# Side-chain swaps in a minibinder against Giardia cyclin

The target was cyclin from Giardia intestinalis.

Target sequence: MAVDKNTLVAVHYILSDLLRIPINKKLFVRRIGQVAAAATCHENELILAIILLLRALQSNAHITEKNIYYQYFVAITLANSYLYDAQLSLSQWAQSCWVTVEPSKIFGAQLLFLSDVDWDLCVSEADYMEIALCIDLLCEVYA

Starting binder sequence: MSIDVYRFAERRARGGSPAARYLLKLEDVFRGMSSKTRRALYDFDFDDESSSSSSSSSSSDDEAALERLLRELLREFER

Folding the sequences together gives this model.
Amino acid sequence: MAVDKNTLVAVHYILSDLLRIPINKKLFVRRIGQVAAAATCHENELILAIILLLRALQSNAHITEKNIYYQYFVAITLANSYLYDAQLSLSQWAQSCWVTVEPSKIFGAQLLFLSDVDWDLCVSEADYMEIALCIDLLCEVYA
Amino acid sequence: MSIDVYRFAERRARGGSPAARYLLKLEDVFRGMSSKTRRALYDFDFDDESSSSSSSSSSSDDEAALERLLRELLREFER
Repeated sequence: MAVDKNTLVAVHYILSDLLRIPINKKLFVRRIGQVAAAATCHENELILAIILLLRALQSNAHITEKNIYYQYFVAITLANSYLYDAQLSLSQWAQSCWVTVEPSKIFGAQLLFLSDVDWDLCVSEADYMEIALCIDLLCEVYA
Repeated sequence: MSIDVYRFAERRARGGSPAARYLLKLEDVFRGMSSKTRRALYDFDFDDESSSSSSSSSSSDDEAALERLLRELLREFER
């Protein structure tokens, strides 16, 4: 089952709160929902990607309201690589994207993202569970 | 709940898993890039699709050069 809409709305709220960047809710849900459905993403990738994106921003990554969707997409691709032995290819990620993009362009974006987080993708269980709980609580409110 | 997956991912990143080896390969690619190439990568707008504009022809040349370099680096990475 693909990630449902209420989960995407919860993720939007949490990202908006943590990053202090205006994020259009309808556009976020549509774009990230498309990626998640096409790539068969789970909540796990979405949560890890939130933490990575926040770490990148705290390390002065260039994240703006224009590029936030693409940066979060890149974070999701990296999260997938960490969670599973069988990774999607860059061509498969390119096919999931809401814009036409070359796999090599995603590769370059991954390199930039990794340099911004100093090649450290370790995430504590406490940080992960905190966000997972927030998503659960928000989804109960939305129901 | 994703506790086991999260703990698994943390262990893979620290324990020399396939994912950790993948990241080391990516870091090698990045560190092997020239300072000029790294600066061009930082200046490149990965989320802007305005390439059909005629007013951006000189930035198109720089974009094309960077795109060729990224394709070459990806080819080396996948070898």

Nothing here was measured; every structure and outcome was predicted.

## Step 1: alanine 9 to leucine

Binder Ala9, in helix 1, had no steady target contact. The predicted verdict on the leucine variant was a greatly improved binder, and it became the working design.

Leu9 packed against target Tyr82, and the pose shifted, bringing binder Met1 onto target Trp119. The longer hydrophobic side chain probably reached surface that alanine could not, though the repositioning may also have helped.

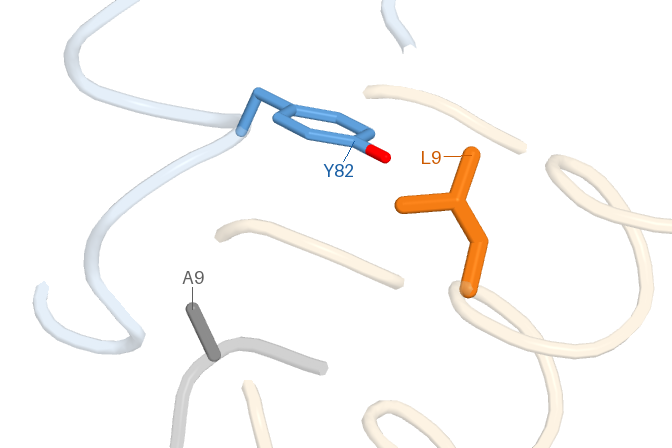
Alanine 9 to leucine beside target Tyr82, with the old side chain gray, the new one orange and the target blue. Only one of the repeated predictions is pictured each time, with dashes for its possible hydrogen bonds; some don't hold up in repeat predictions, and the text doesn't count them.

## Step 2: leucine 70 to valine

Binder Leu70, in helix 5, rested on target Gly108. Predicted binding by the valine variant trailed that of the working design.

Val70 met target Ser104 and Phe107 instead. Glycine leaves room on a helix surface, which leucine perhaps filled better than a residue branched close to its backbone.

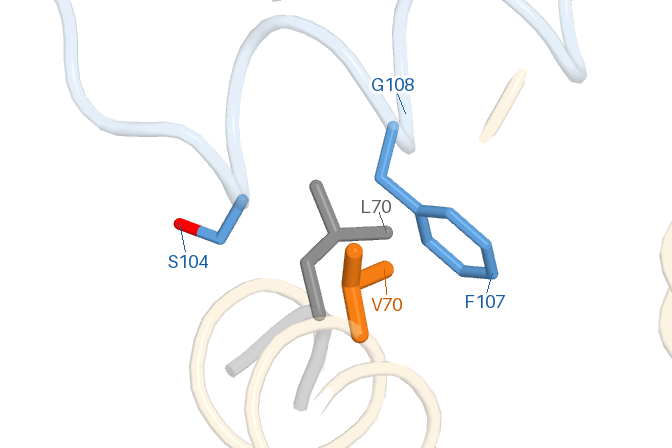
Leucine 70 to valine, with target Ser104, Phe107 and Gly108.

## Step 3: phenylalanine 46 to methionine

Binder Phe46, in helix 3, lay against target Tyr70, Lys105, Gly108, Ala109 and Leu112. On evaluation, the methionine variant was predicted to bind far more weakly than the working design.

Met46 held no steady contact. A flexible chain, although hydrophobic, apparently could not replace the broad, rigid ring.

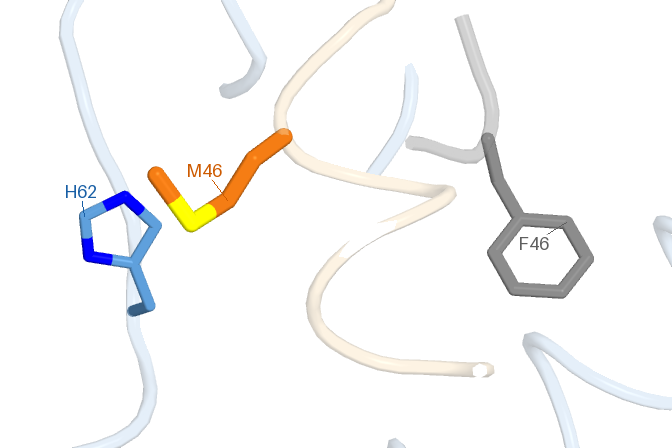
Phenylalanine 46 to methionine, with target His62.

## Step 4: methionine 1 to leucine

Met1, in the binder's opening loop, touched target Trp119. The model said that leucine greatly weakened the interface.

Leu1 touched the same tryptophan, so the contacts did not explain the loss.

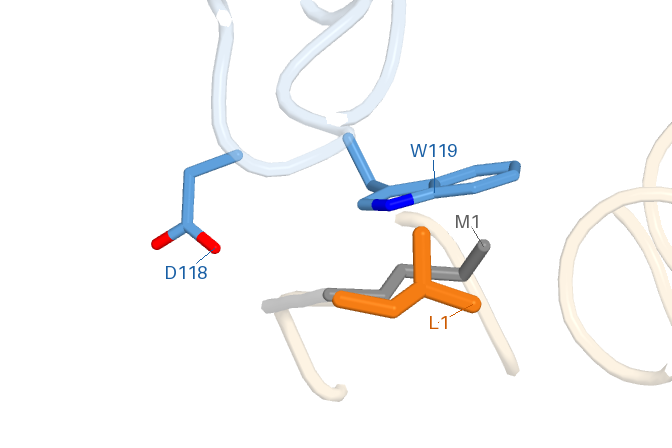
Methionine 1 to leucine, with target Asp118 and Trp119.

## Step 5: phenylalanine 8 to leucine and arginine 71 to leucine

Binder Phe8, in helix 1, lay against target Tyr82, while binder Arg71, in helix 5, formed a salt bridge with target Glu102 and touched Ser104. The computed verdict was a severely impaired binder.

Leu8 only grazed target Cys122, and Leu71 target Ser104. Binder Leu9 also left target Tyr82. Lost aromatic packing, lost charge pairing or both could have been responsible.

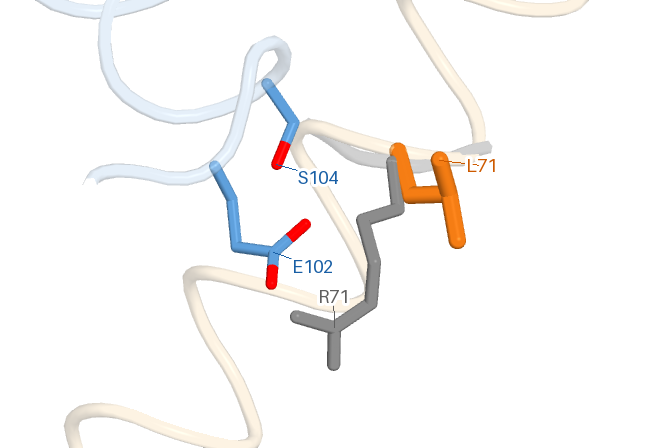
Arginine 71 to leucine, with target Glu102 and Ser104.

## Step 6: arginine 12 to threonine

Binder Arg12, in helix 1, hydrogen-bonded to the backbone of target Ser81, Tyr82 and Tyr84 and formed a salt bridge with Asp85. Predicted binding with threonine fell far behind that of the working design.

The variant could not be placed reliably on the target. Threonine lacks arginine's reach and charge, but without a dependable structure the cause remained open.

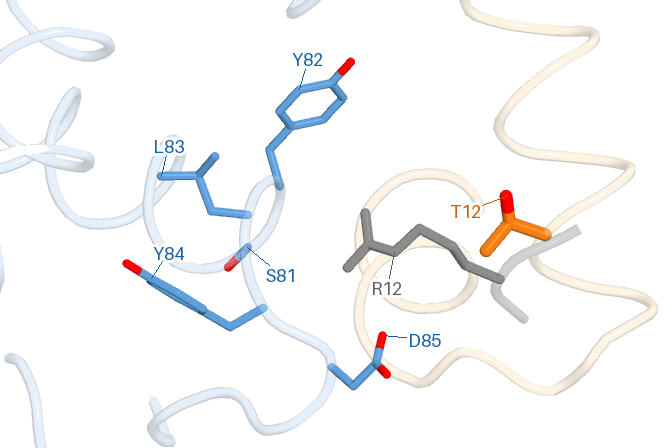
Arginine 12 to threonine, with target Ser81 through Asp85.

## Step 7: glutamate 67 to lysine

Binder Glu67, in helix 5, had no lasting target contact. The lysine variant was expected to bind more weakly than the working design.

Lys67 merely brushed target Glu102. Opposite charges should attract, but no salt bridge appeared, and the decline went unexplained.

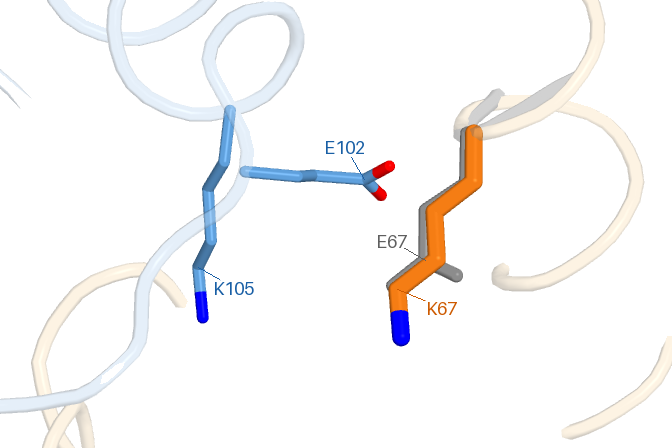
Glutamate 67 to lysine, with target Glu102 and Lys105.

## Step 8: leucine 23 to glutamine

Binder Leu23, in helix 2, sat against target Ser81 and Tyr82. According to the model, glutamine weakened the interface sharply.

No trustworthy pose emerged. A plausible reason was the cost of burying a polar amide where a hydrocarbon side chain had been.

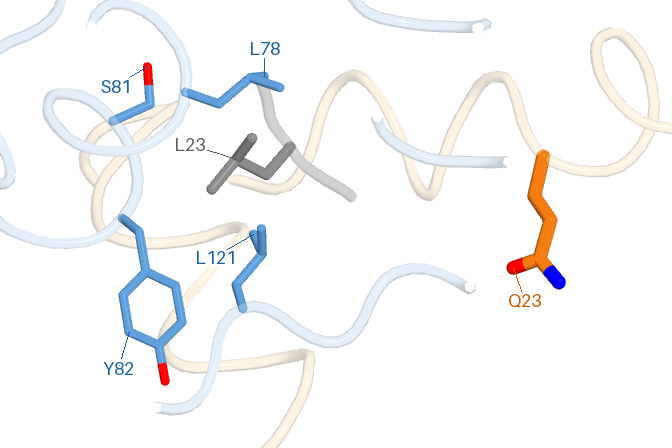
Leucine 23 to glutamine, laid onto the earlier pose, with target Leu78, Ser81, Tyr82 and Leu121.

## Step 9: leucine 70 to isoleucine

Binder Leu70 still covered target Gly108. For the isoleucine variant, the predicted verdict was an impaired binder.

Like valine, Ile70 moved to target Ser104 and Phe107, and binder Arg71 lost its salt bridge. Since isoleucine matches leucine in size, branching near the backbone seemed the likelier problem.

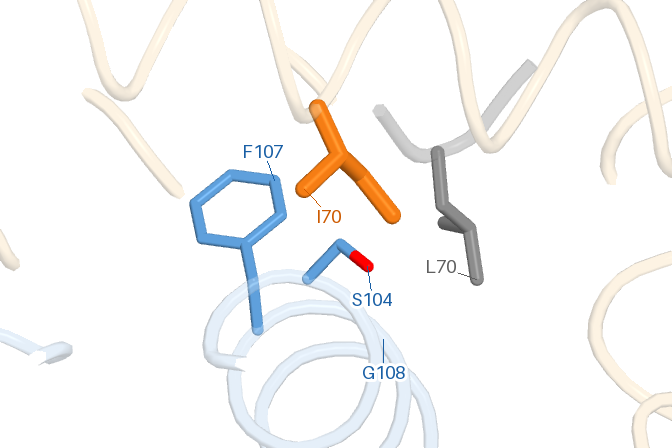
Leucine 70 to isoleucine, with target Ser104, Phe107 and Gly108.

## Step 10: arginine 12 to alanine and phenylalanine 44 to tyrosine

Binder Arg12 held target Asp85 and the nearby backbone, while binder Phe44, in helix 3, scarcely reached target Lys105. Predicted binding by the double variant surpassed that of the working design, and both swaps were kept.

Tyr44 packed against target Lys105, and Ala12 had no steady contact. The binder's Phe8 and Leu9 left target Tyr82, while its Ser2 and Val5 engaged the target stretch from Asp118 to Asp120. Either the tyrosine or this resettling may have supplied the gain. Arginine's polar contacts were evidently dispensable in this combination.

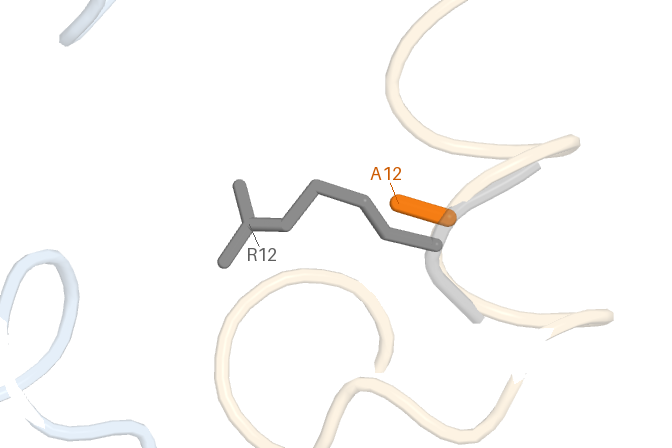
Arginine 12 to alanine, with no target residue close enough to draw.

## Step 11: glutamate 27 to aspartate and phenylalanine 46 to histidine

Binder Glu27, in helix 2, touched target Trp119, and binder Phe46 occupied the target patch around Tyr70 and Ala109. This variant was computed to bind far more weakly than the working design.

Asp27 kept the tryptophan contact, but His46 retained only target Ala109. The smaller, more polar ring was the likelier culprit, although the swaps were not separated.

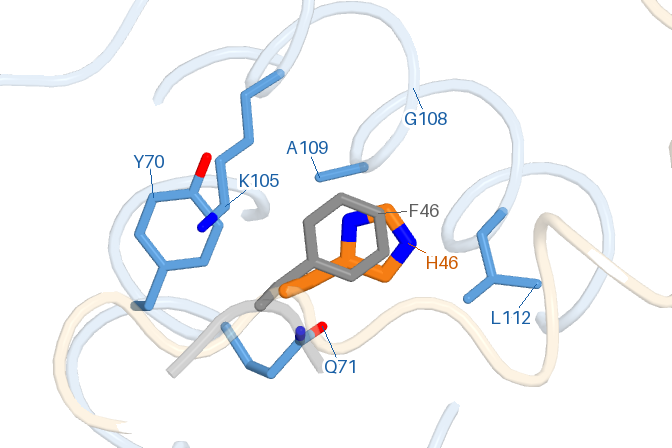
Phenylalanine 46 to histidine, with target Tyr70, Gln71, Lys105, Gly108, Ala109 and Leu112.

## Step 12: leucine 23 to isoleucine

Binder Leu23 by now lay against target Leu114 and Leu121. The model said that isoleucine strengthened the interface, and the swap was carried forward.

Ile23 kept both partners and added target Trp119, which binder Leu26 released. Its different branching probably fitted this hydrophobic cluster better.

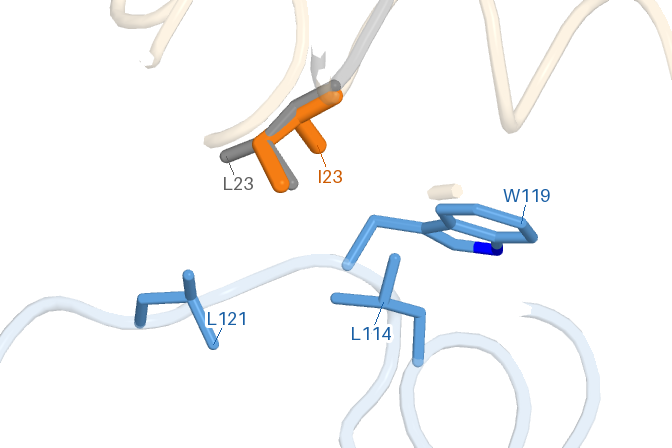
Leucine 23 to isoleucine, with target Leu114, Trp119 and Leu121.

## Step 13: leucine 41 to valine and aspartate 45 to valine

In binder helix 3, Leu41 touched target Gly108 and Leu112, while Asp45 had no steady partner. The predicted verdict was an improved binder, which became the working design.

Val41 kept only target Leu112, and Val45 settled on target Lys105, Gly108 and Ala109. Binder Tyr42 and Phe46 gained hydrogen bonds to target His62 and Asn67, respectively. Trading a carboxylate for a nonpolar group plausibly improved packing, and shortening residue 41 may have made room, but neither swap was tested alone.

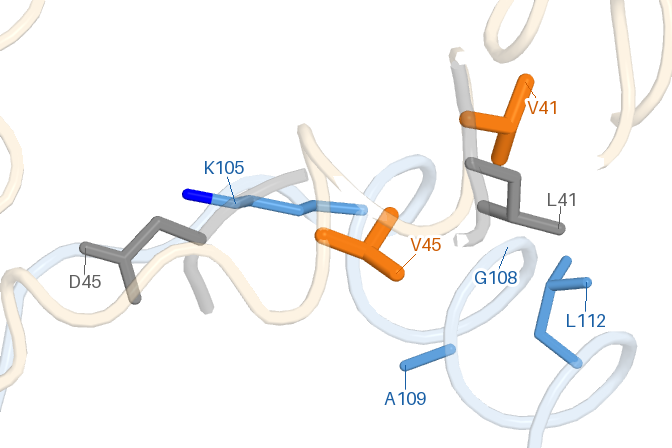
Aspartate 45 to valine and leucine 41 to valine, with target Lys105, Gly108, Ala109 and Leu112.

## Step 14: tyrosine 6 to glycine and tyrosine 42 to phenylalanine

Binder Tyr6, in helix 1, had no steady contact. Binder Tyr42, in helix 3, touched target His62 and Leu112 and hydrogen-bonded to the His62 backbone. Predicted binding by this variant lagged far behind that of the working design.

Gly6 remained unengaged, and Phe42 preserved the packing but lacked the hydroxyl for the hydrogen bond. That loss may have mattered, as may glycine's tendency to destabilize helices.

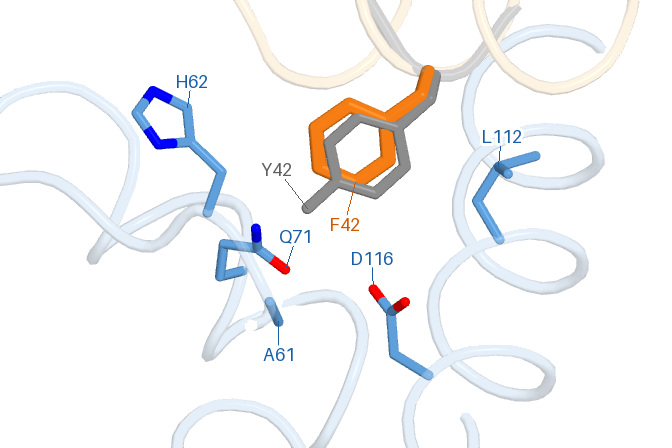
Tyrosine 42 to phenylalanine, with target Ala61, His62, Gln71, Leu112 and Asp116.

## Step 15: alanine 20 to glutamine and tyrosine 22 to arginine

In binder helix 2, Ala20 had no regular partner, and Tyr22 hydrogen-bonded to target Gln110. On evaluation, the variant was predicted to bind much more weakly than the working design.

Gln20 skimmed target Tyr82, and Arg22 target Ser81 and Gln87. The pose shifted, and binder Met1 and Val5 left target Trp119. New contacts along helix 1 apparently did not make up for this and the missing hydrogen bond.

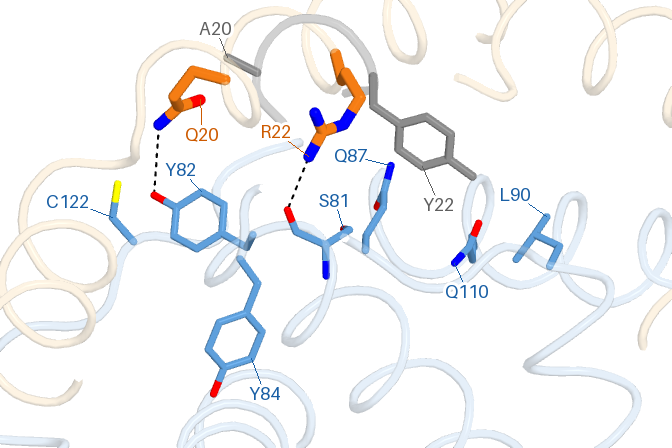
Tyrosine 22 to arginine and alanine 20 to glutamine, with target residues including Ser81, Tyr82, Gln87 and Gln110.

## Step 16: valine 5 to isoleucine and phenylalanine 46 to methionine

Binder Val5, in helix 1, touched target Trp119 and Asp120. Binder Phe46 lay against target Tyr70, Gln71 and Ala109, its backbone hydrogen-bonded to Asn67. The model indicated that the pair of swaps weakened the interface.

Ile5 kept valine's partners. Met46 touched target Gln71, Ala109 and Leu112, but missed Tyr70 and the hydrogen bond. Together with step 3, this suggested that losing the ring contributed.

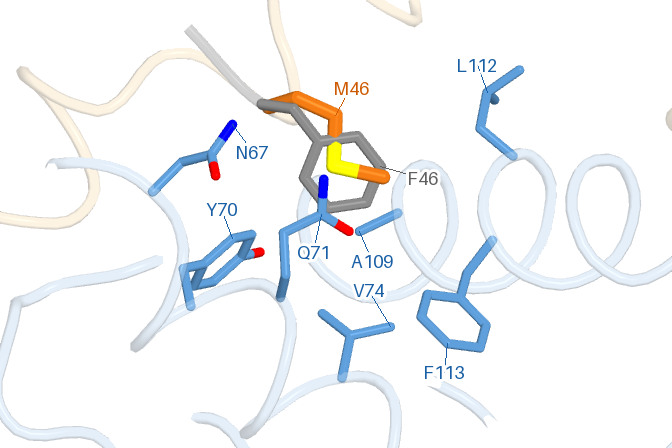
Phenylalanine 46 to methionine, with target residues including Asn67, Tyr70, Gln71, Ala109 and Leu112.

## Step 17: valine 5 to isoleucine and tyrosine 22 to arginine

Binder Val5 rested on target Trp119 and Asp120, and binder Tyr22 hydrogen-bonded to target Gln110. The computed verdict was a greatly impaired binder.

Neither new residue held a steady contact. Both variants carrying Arg22 thus fared badly, which cast suspicion on that swap without isolating it.

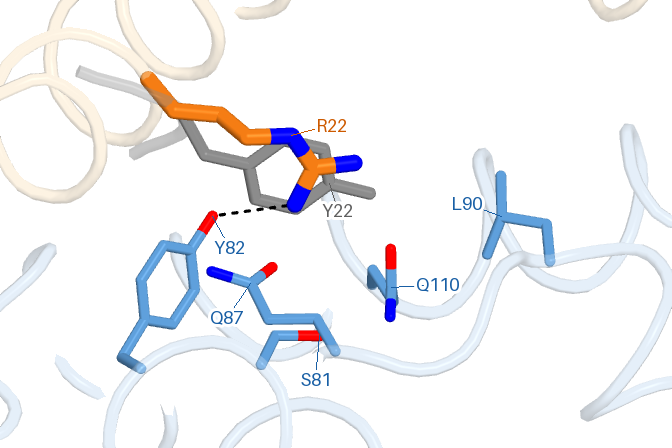
Tyrosine 22 to arginine, with target Ser81, Tyr82, Gln87, Leu90 and Gln110.

## Step 18: glutamate 27 to arginine and leucine 69 to lysine

Binder Glu27 lay against target Trp119, while binder Leu69, in helix 5, had no steady target contact. Modelled binding fell far short of the working design's.

Arg27 still touched the tryptophan, and Lys69 gained no partner, so their contacts explained little. Binder Val5 lost target Trp119, and binder Val45 lost target Lys105. The charge reversal, or disturbed packing within the binder, might have been responsible.

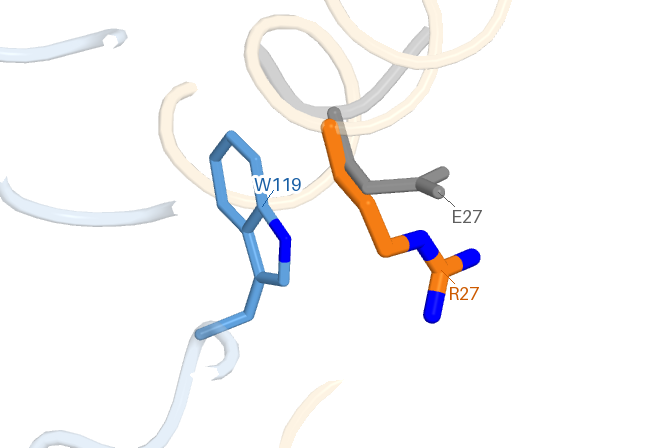
Glutamate 27 to arginine, with target Trp119.

## Step 19: tyrosine 44 to tryptophan and aspartate 48 to tryptophan

Binder Tyr44 rested on target Lys105. Binder Asp48, in a loop, touched target Lys66 and Asn67 and hydrogen-bonded to the Asn67 backbone. The variant was predicted to bind far more weakly than the working design.

Trp44 added a backbone hydrogen bond to target Lys105, and Trp48 reached a hydrophobic target patch including Tyr70, Phe73 and Val74. Binder Phe46, however, lost target Tyr70 and Asn67. The added bulk probably displaced better interactions than it created.

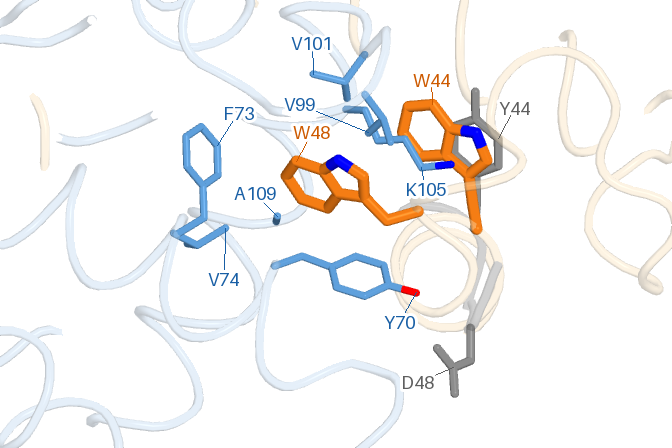
Aspartate 48 to tryptophan and tyrosine 44 to tryptophan, with target residues including Tyr70, Phe73, Val74 and Lys105.

## The final design

The best design came from step 13 and was predicted to bind far better than the start. It carried alanine 9 to leucine, arginine 12 to alanine, leucine 23 to isoleucine, leucine 41 to valine, phenylalanine 44 to tyrosine and aspartate 45 to valine.

Final binder sequence: MSIDVYRFLERAARGGSPAARYILKLEDVFRGMSSKTRRAVYDYVFDDESSSSSSSSSSSDDEAALERLLRELLREFER

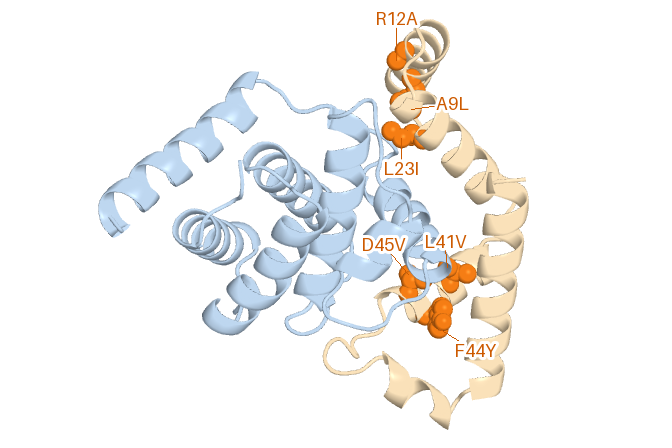
The final complex, with the target pale blue, the binder pale orange and side chains that differ from the start as orange spheres.

## What this target wanted from a binder

The predictions favored close nonpolar packing along the target helix bearing Phe107, Leu111 and Leu112, and around Trp119 in the following loop. Binder Leu26, Val29, Phe30, Leu74 and Phe77 covered much of this surface and were never varied. Among tested binder positions, the predictions preferred phenylalanine at 46, isoleucine at 23, leucine at 70 and methionine at 1. Leucine at 9 brought the large early gain, although its direct contact did not persist.

Valines at binder positions 41 and 45 were favored as a pair, as was Tyr44 with Ala12. Combined swaps also suggested keeping binder Tyr22, Tyr42 and Asp48, which hydrogen-bonded to target Gln110, His62 and Asn67, respectively.

In the binder, the predictions disfavored glutamine at 23, methionine at 46, valine or isoleucine at 70, threonine at 12 and lysine at 67. Evidence from pairs, less firmly, argued against histidine at 46, glycine in helix 1, changes to Glu27 and tryptophans flanking Phe46.